Antibody Fv variants against a DUF86 domain-containing protein

The starting design is an antibody Fv that sits on a mostly helical face of a DUF86 domain-containing protein from Methanoregulaceae. Every statement about binding comes from a prediction of the interface, so structures and outcomes alike are computed, not measured.

Target sequence: MSEKRAYALFLYDMACAVDKILEYTKSLSRQNLLENELVKDAILRNIQVLGDAAKKVPPEFIASHQEIDWKGIAGLRDIITHQYFRVDWNILWTTIQEDLPPLSSTLHSLLERSLADDNGRSV

Starting design: VH: EVQLVQSGAEVKKPGESLKISCKGSGYTFTDYFIGWVRQMPGKGLEWMGLIYPDTSYTEYSPSFQGQVTISADKSITTAYLQWSSLKASDTAMYYCAREDPDHRTGLDSWGQGTLVTVSS VL: DIVMTQTPLSSPVTLGQPASISCRSSQSLLGEFGVNYLSWLQQRPGQPPRLLIYEASKRFSGVPDRFSGSGAGTDFTLKISRVEAEDVGVYYCMQNLLYPFTFGGGTKVEIK

Predicted starting complex, target first:
């Protein structure tokens, strides 16, 4: 029971990070992004926040919620950590457009279930 | 160096109980899953299930649910596989293997195996 | 459960020649971020399995570069560029996309 509540804070942080990236890019073209160093830095920061929060999610929650590609999130963070001056923004643009919207939807769905469980479920 | 050291070979009769062990060292035991894998004589590999030792969370393959019990004692960095009543068909080699839940490597370190022989 | 099918069952190879092993899964092993969750294991005679390749194509630490993995989706290949005597054993593919993890039936590599 307490593990279930603890992971909700980290899921919230993950969802916020994803939503910020989507908000920062929603009105941009790929070319606009490539020319905007401030937005690029904000995206990289929120990828780091996303990966750090995912690392704190209890492993049993990870095992029971395979609808999220936890390994893929860890891999994304590793790219920016190990390849900091060689980030491929064309690949990252594709990730933002194709992979982050479904991830946001899944995270919000899990958060809604977590809040419902908290509001009246006995152990 | 990551090591998983298993208990020694067992010769048992049908109906007897058994608990075999897997001791981890060289890493933070409570950060990883321990999985169990069966290899019947002359056959391939079968994933039986796992435990997260920090919380005792378990996941079983449907084929093994209700057939074995997986447990751990984190104070001595040891995982266990247990039968309440052995059958001749339980004769096999049993491996433990480490799994990092947020790594992409799957089963990245293996114990040496425990041979269990159940004969009538 | 994801069914893993390996071919061939046995691969007799002359020393120094290449070997190639196929693995097919009953569903795609591609994760959302473009990673294929397919591993290759080696089991030498009388020894436990050991990890060779993960994420379809990445060599695990300490694995010689004569081992390479390729493929995506449902079709994967392990290649040994020049088989050495120490490469004798049984090779398994394993999917680690979804529990329960599942293995191919194994391919025996032997020197002829």
């Amino acid at each position: 029971m307490s593990e279930k509540r603890a992971y909700a804070l980290f899921l919230y942080d993950m969802a916020c990070a994803v939503d910020k990236i989507l908000e920062y890019t929603k009105s941009l073209s790929r070319q606009n992004l490539l020319e905007n160093e401030l937005v690029k830095d904000a995206i990289l920061r929120n990828i780091q926040v996303l990966g750090d929060a995912a690392k704190k999610v209890p492993p049993e929650f990870i095992a029971s919620h395979q609808e999220i590609d936890w390994k893929g999130i860890a891999g994304l963070r590793d790219i920016i950590t190990h390849q900091y001056f060689r980030v491929d923004w064309n690949i990252l643009w594709t990730t933002i457009q194709e992979d982050l919207p479904p991830l946001s939807s899944t995270l919000h769905s899990l958060l809604e279930r977590s809040l419902a469980d908290d509001n009246g479920r006995s152990v | 160096e990551v090591q998983l050291v298993q208990s020694g070979a067992e010769v048992k009769k049908p109906g007897e109980s058994l608990k075999i062990s897997c001791k981890g060292s060289g890493y933070t035991f409570t950060d990883y899953f321990i999985g169990w894998v069966r290899q019947m004589p002359g056959k391939g590999l079968e994933w039986m299930g796992l435990i997260y030792p920090d919380t005792s969370y378990t996941e079983y393959s449907p084929s093994f649910q209700g057939q074995v019990t997986i447990s751990a004692d984190k104070s001595i960095t040891t995982a266990y596989l247990q039968w309440s009543s052995l059958k001749a068909s339980d004769t096999a080699m049993y491996y433990c293997a480490r799994e990092d839940p947020d790594h992409r490597t799957g089963l990245d370190s293996w114990g040496q195996g425990t041979l269990v022989t159940v004969s009538s | 459960d994801i069914v893993m099918t390996q071919t061939p069952l046995s691969s007799p190879v002359t020393l120094g020649q290449p070997a190639s092993i196929s693995c097919r899964s009953s569903q795609s092993l591609l994760g959302e971020f473009g990673v294929n969750y397919l591993s290759w294991l080696q089991q030498r005679p009388g020894q436990p399995p050991r990890l060779l390749i993960y994420e379809a194509s990445k060599r695990f630490s300490g694995v010689p570069d004569r081992f390479s993995g390729s493929g995506a989706g449902t079709d994967f290949t392990l290649k040994i560029s020049r088989v050495e005597a120490e490469d004798v054993g049984v090779y398994y593919c394993m999917q680690n996309l979804l529990y329960p993890f599942t293995f191919g039936g194994g391919t025996k590599v032997e020197i002829k």

Numbering is sequential along each chain. Binder residues are marked VH or VL, and unmarked residues belong to the target. VH F33, VH Y52 and VH Y57 cover the patch formed by P59, E60 and A63, while VH R104 lies against K71 and forms a salt bridge with D78. VL E32, VL F33 and VL Y37 gather around D69, and VL L98 and VL Y99 meet Q66. Each trial is made on the best design so far, called the reference, and is compared with it.

Trial 1. VL Y37H replaces a CDR-L1 tyrosine that rests against D69 and K71 and hydrogen bonds to D69 and the G72 backbone. Computed binding goes down. The variant cannot be placed with confidence, but histidine is probably too short to reach both hydrogen-bond partners.

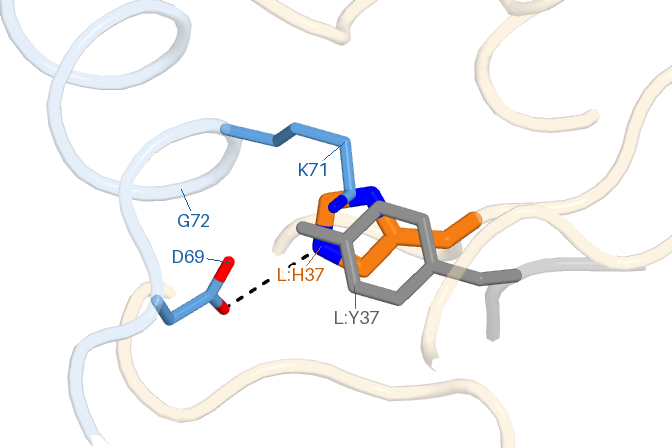
VL Y37H beside target D69, K71 and G72, with the old side chain gray, the new one orange and the target's residues blue. The close-ups each come from a single predicted structure, whose polar contacts are dashed; a bond that most other predictions lack is treated as absent in the text.

Trial 2. VL L98T changes a CDR-L3 leucine that leans on Q66. Predicted affinity decreases. No reliable pose emerges, though a smaller, more polar threonine may cover the glutamine less well.

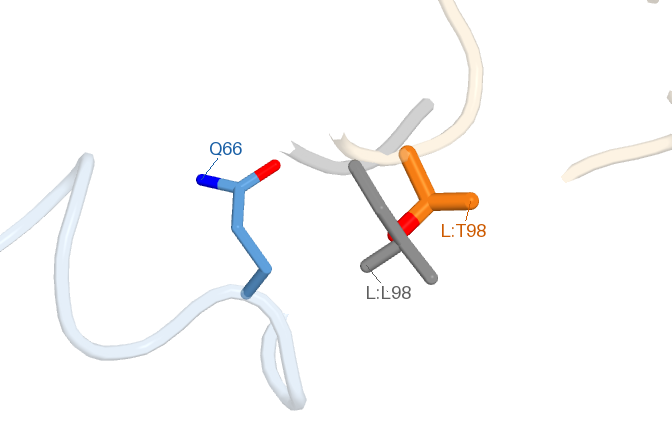
VL L98T with target Q66.

Trial 3. VL Y37E puts an acid in place of the tyrosine that contacts D69, K71 and the G72 backbone. The change is predicted to weaken binding. Its contacts are uncertain, but glutamate lacks the ring and the hydroxyl donor, and D69 would likely repel it.

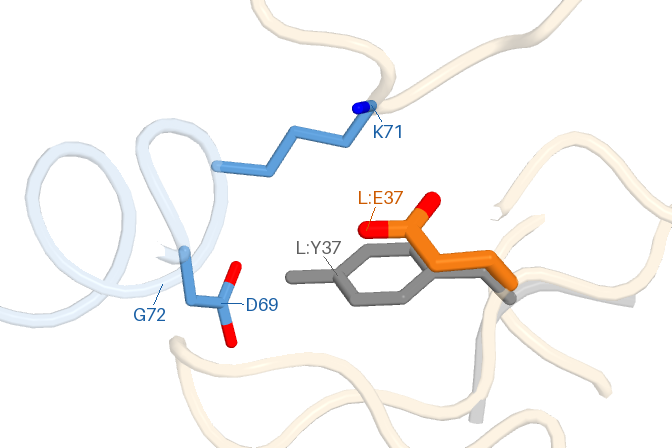
VL Y37E laid onto the reference pose, with target D69, K71 and G72.

Trial 4. VH D102Q alters a CDR-H3 aspartate that only grazes A74. Predicted binding is weaker. There is no dependable model of the new complex, and the faint original contact does not explain the loss.

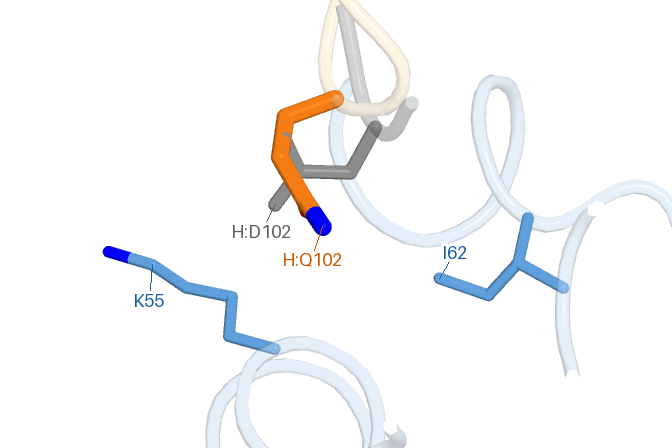
VH D102Q with target K55 and I62.

Trial 5. VH Y57F removes the hydroxyl from a CDR-H2 tyrosine lying against E60. This is predicted to diminish binding. The pose is left in doubt. The hydroxyl may suit these polar surroundings, although no hydrogen bond from it is seen in the reference.

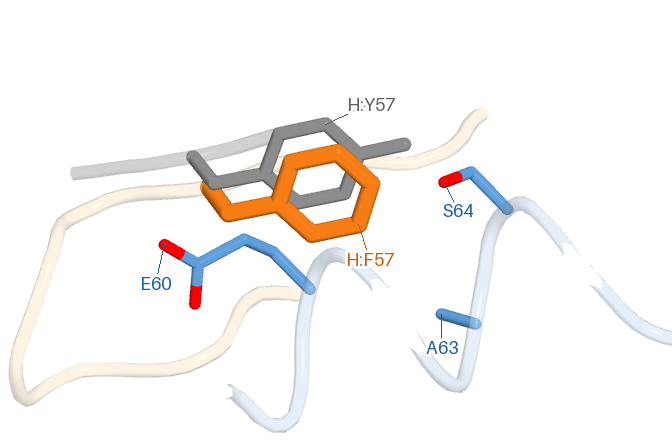
VH Y57F near target E60, A63 and S64.

Trial 6. VH T55K lengthens a CDR-H2 residue that brushes E3 and E60, and gives it a positive charge. Computed binding goes down. The variant has no trustworthy placement, so the cause is unclear, but having two glutamates nearby is not enough to make lysine favorable.

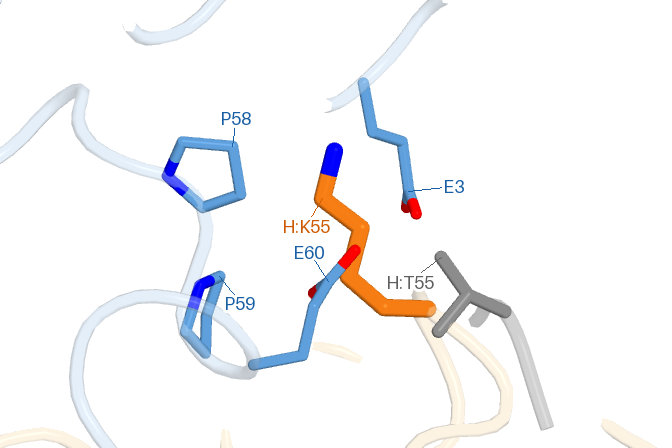
VH T55K laid onto the reference pose, with target E3, P58, P59 and E60.

Trial 7. VL F33L replaces a CDR-L1 phenylalanine that touches D69, G72, I73, T95 and D99 and has a backbone hydrogen bond to D69. Predicted affinity decreases. The new contacts cannot be read reliably. Leucine is still hydrophobic, but its shorter, branched shape may not span this broad patch.

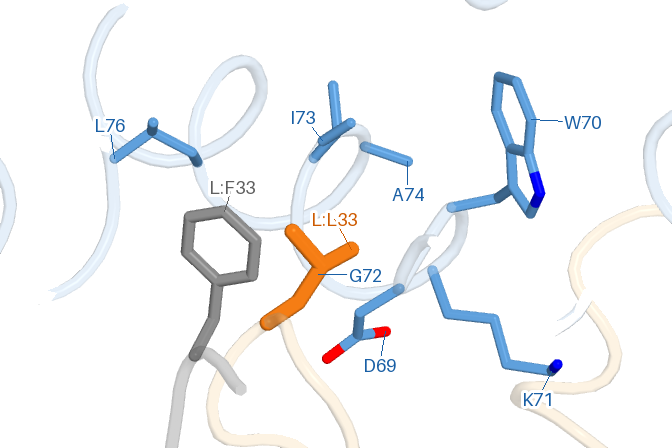
VL F33L laid onto the reference pose, with target D69 through A74 and L76.

Trial 8. VL E32T changes a CDR-L1 glutamate that sits against D69 and hydrogen bonds to it through the backbone. Predicted binding is stronger, and the variant becomes the reference. Threonine keeps both contacts, while VL F33 loses its own backbone bond to D69. The likely benefit is the removal of a negative charge beside the target's aspartate.

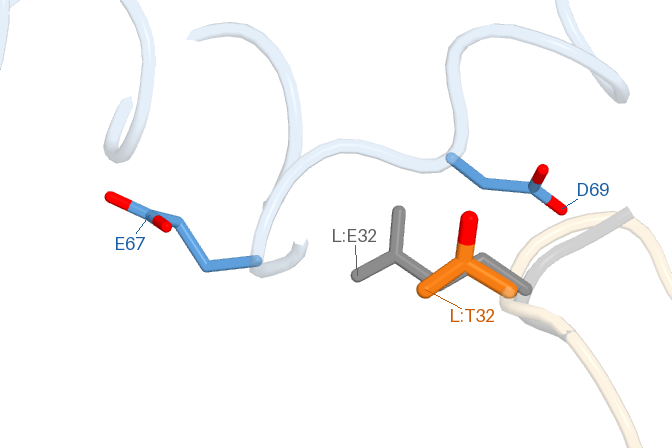
VL E32T with target E67 and D69.

Trial 9. VH H103Y enlarges a CDR-H3 histidine that has no lasting contact with the target. Computed binding goes down. With no convincing pose for the variant and no original contact to lose, the structures offer no explanation.

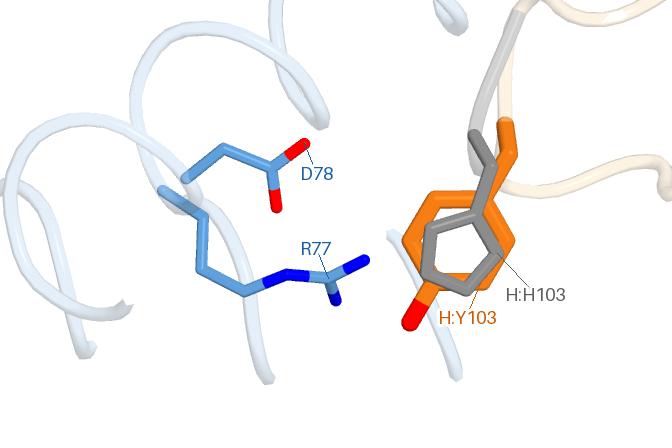
VH H103Y near target R77 and D78.

Trial 10. VL F33M puts a flexible chain in place of the ring that covers D69, G72, I73, T95 and D99. Predicted affinity is about the same, and the reference keeps phenylalanine. Methionine retains T95 and otherwise settles against L76, I79 and L92. These hydrophobic contacts may make up for those lost, using a reach that leucine lacks.

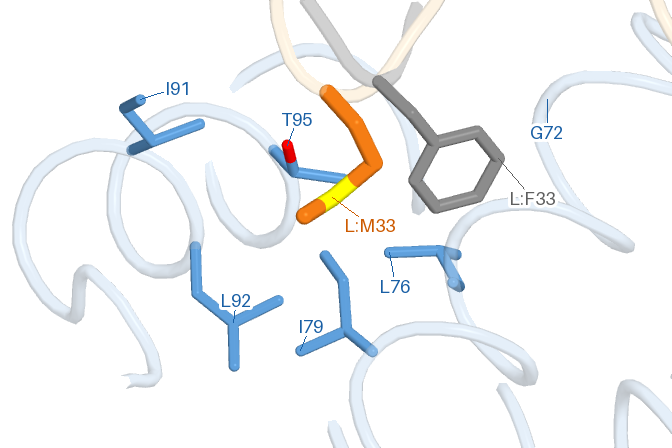
VL F33M, with the old binder laid onto the new pose, among target G72, L76, I79, I91, L92 and T95.

Trial 11. VH H103D substitutes an acid for the histidine that makes no steady contact. The change is predicted to strengthen binding and is carried forward. Aspartate just reaches K71, VH P101 gains contact with P59, and VL F33 loses contact with D69 and D99. Attraction to the lysine, which a neutral tyrosine would not offer, is a plausible reason, though a shift of the loop may also contribute.

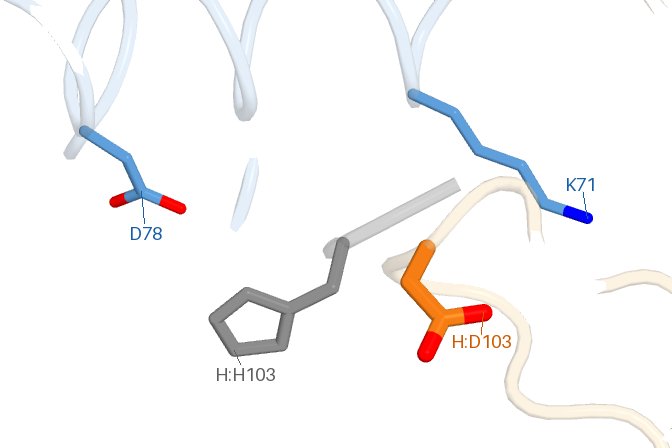
VH H103D with target K71 and D78.

Trial 12. VL Y37N shortens the residue that lies on D69 and hydrogen bonds to it and to the G72 backbone. Predicted binding is weaker. Asparagine makes no consistent contact with the target. Taken with the histidine and glutamate results, this suggests that polarity alone is insufficient and that the tyrosine ring holds its hydroxyl at the needed distance.

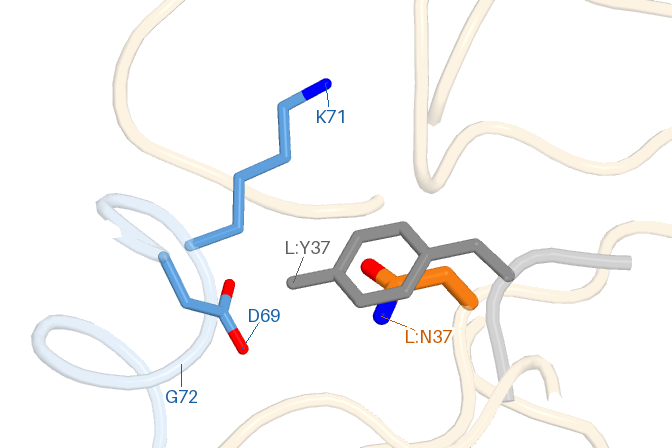
VL Y37N beside target D69, K71 and G72.

Trial 13. VL F33Q puts an amide where phenylalanine now touches G72, I73, L76 and T95. Predicted affinity decreases sharply. Glutamine keeps only L76 from that set and adds a backbone hydrogen bond to D99. Since the similarly sized methionine is tolerated in trial 10, the likely cost is a polar group on a largely hydrophobic surface.

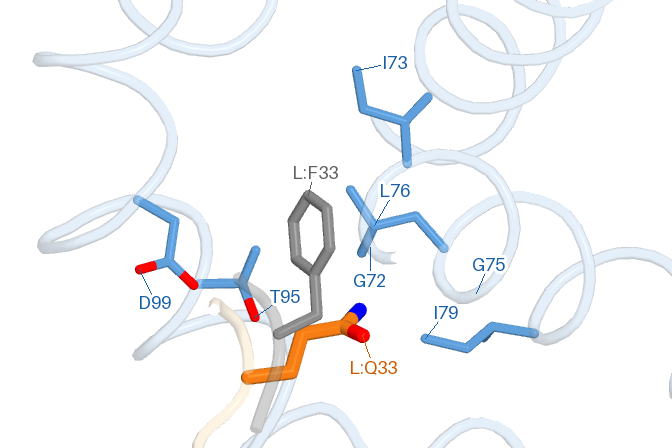
VL F33Q among target G72, I73, G75, L76, I79, T95 and D99.

Trial 14. VH D102Y replaces the aspartate, which in this reference makes only glancing contact with K55, I62, K71 and A74. Computed binding goes up by a large margin, and the variant becomes the reference. Tyrosine lies against K55, P59 and I62 and hydrogen bonds to the backbones of K55 and V57. VH R104, VL F33 and VL V35 all gain contact with I79. The ring probably fills space that aspartate leaves open while anchoring its hydroxyl on the main chain, a combination that glutamine cannot supply.

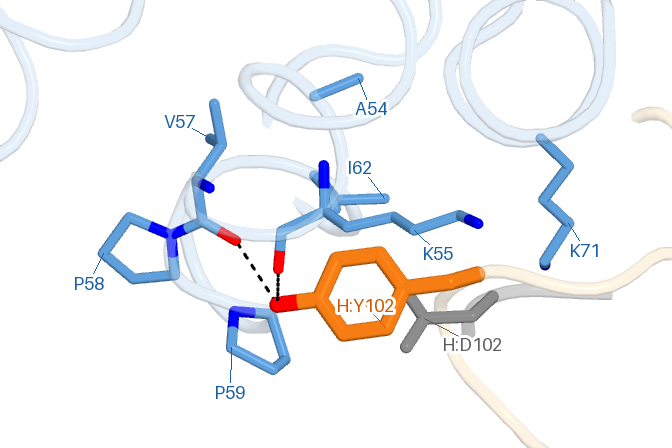
VH D102Y among target A54, K55, V57, P58, P59, I62 and K71.

Trial 15. VL G31R adds a long, basic side chain at a CDR-L1 glycine that skims D69. Predicted binding is essentially unchanged, so the reference stands. Arginine rests on D69 and hydrogen bonds to the Q66 and E67 backbones. VL T32 trades its packing and backbone bond with D69 for a different hydrogen bond to that residue, and VL F33 gains a backbone bond to D99. The gains and losses appear to cancel.

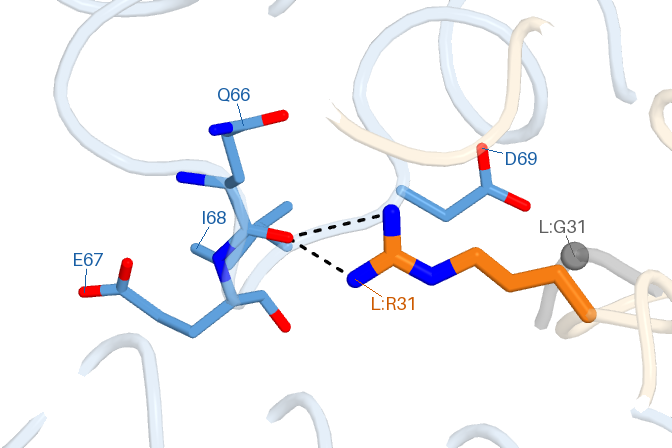
VL G31R with target Q66, E67, I68 and D69.

Trial 16. VH D103E extends the aspartate that lightly touches K71 by one carbon. Computed binding holds about level, and the change is not kept. Glutamate meets K71 just as lightly, and VH Y102 picks up contact with A54. Negative charge seems to matter more here than exact length.

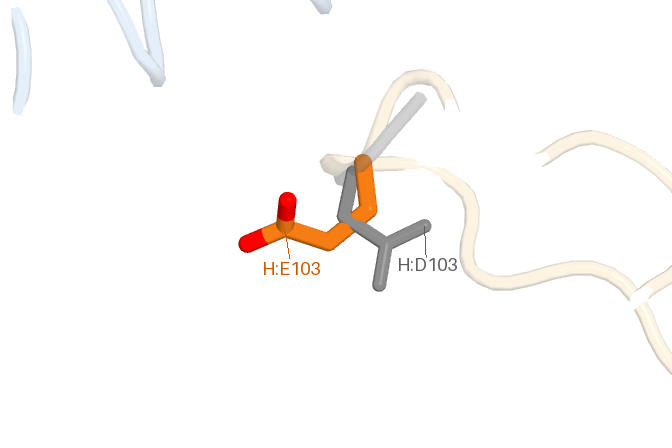
VH D103E, with no target residue close enough to be drawn.

The best design is the one from trial 14, which carries VH D102Y/H103D and VL E32T. Its predicted binding is far stronger than that of the starting design, and its interface is modelled with confidence.

Final design: VH: EVQLVQSGAEVKKPGESLKISCKGSGYTFTDYFIGWVRQMPGKGLEWMGLIYPDTSYTEYSPSFQGQVTISADKSITTAYLQWSSLKASDTAMYYCAREDPYDRTGLDSWGQGTLVTVSS VL: DIVMTQTPLSSPVTLGQPASISCRSSQSLLGTFGVNYLSWLQQRPGQPPRLLIYEASKRFSGVPDRFSGSGAGTDFTLKISRVEAEDVGVYYCMQNLLYPFTFGGGTKVEIK

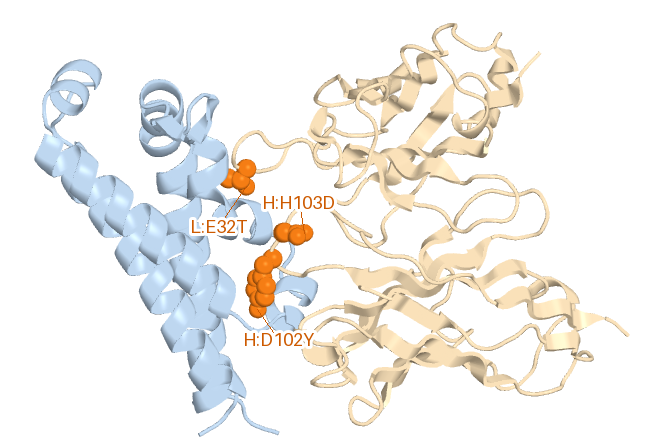
The whole final complex, with the target pale blue, the binder pale orange and the side chains of VH D102Y/H103D and VL E32T as orange spheres.

Against this target, the predictions favor large side chains at three main sites. VH 102 does best as a tyrosine that lies on K55, P59 and I62 and bonds to the target's backbone. VL 37 favors a tyrosine that bridges D69 and the G72 backbone. VL 33 needs a hydrophobic side chain with reach, phenylalanine or methionine, for the surface around L76, I79 and T95.

Around these sites, the predictions favor neutral threonine over glutamate at VL 32 beside D69, and either acid at VH 103 near K71. In the final model that lysine also forms a salt bridge with VH E99, and its backbone accepts a hydrogen bond from VH R104. VH Y57 on E60 and VL L98 on Q66 are worth keeping. VH F33, VH Y52 and VL Y99 also line the interface, but no trial tests them.

The changes predicted to diminish binding, and so the ones to avoid, are shorter polar residues at VL 37, leucine and especially glutamine at VL 33, threonine at VL 98, lysine at VH 55, phenylalanine at VH 57, glutamine at VH 102 and tyrosine at VH 103.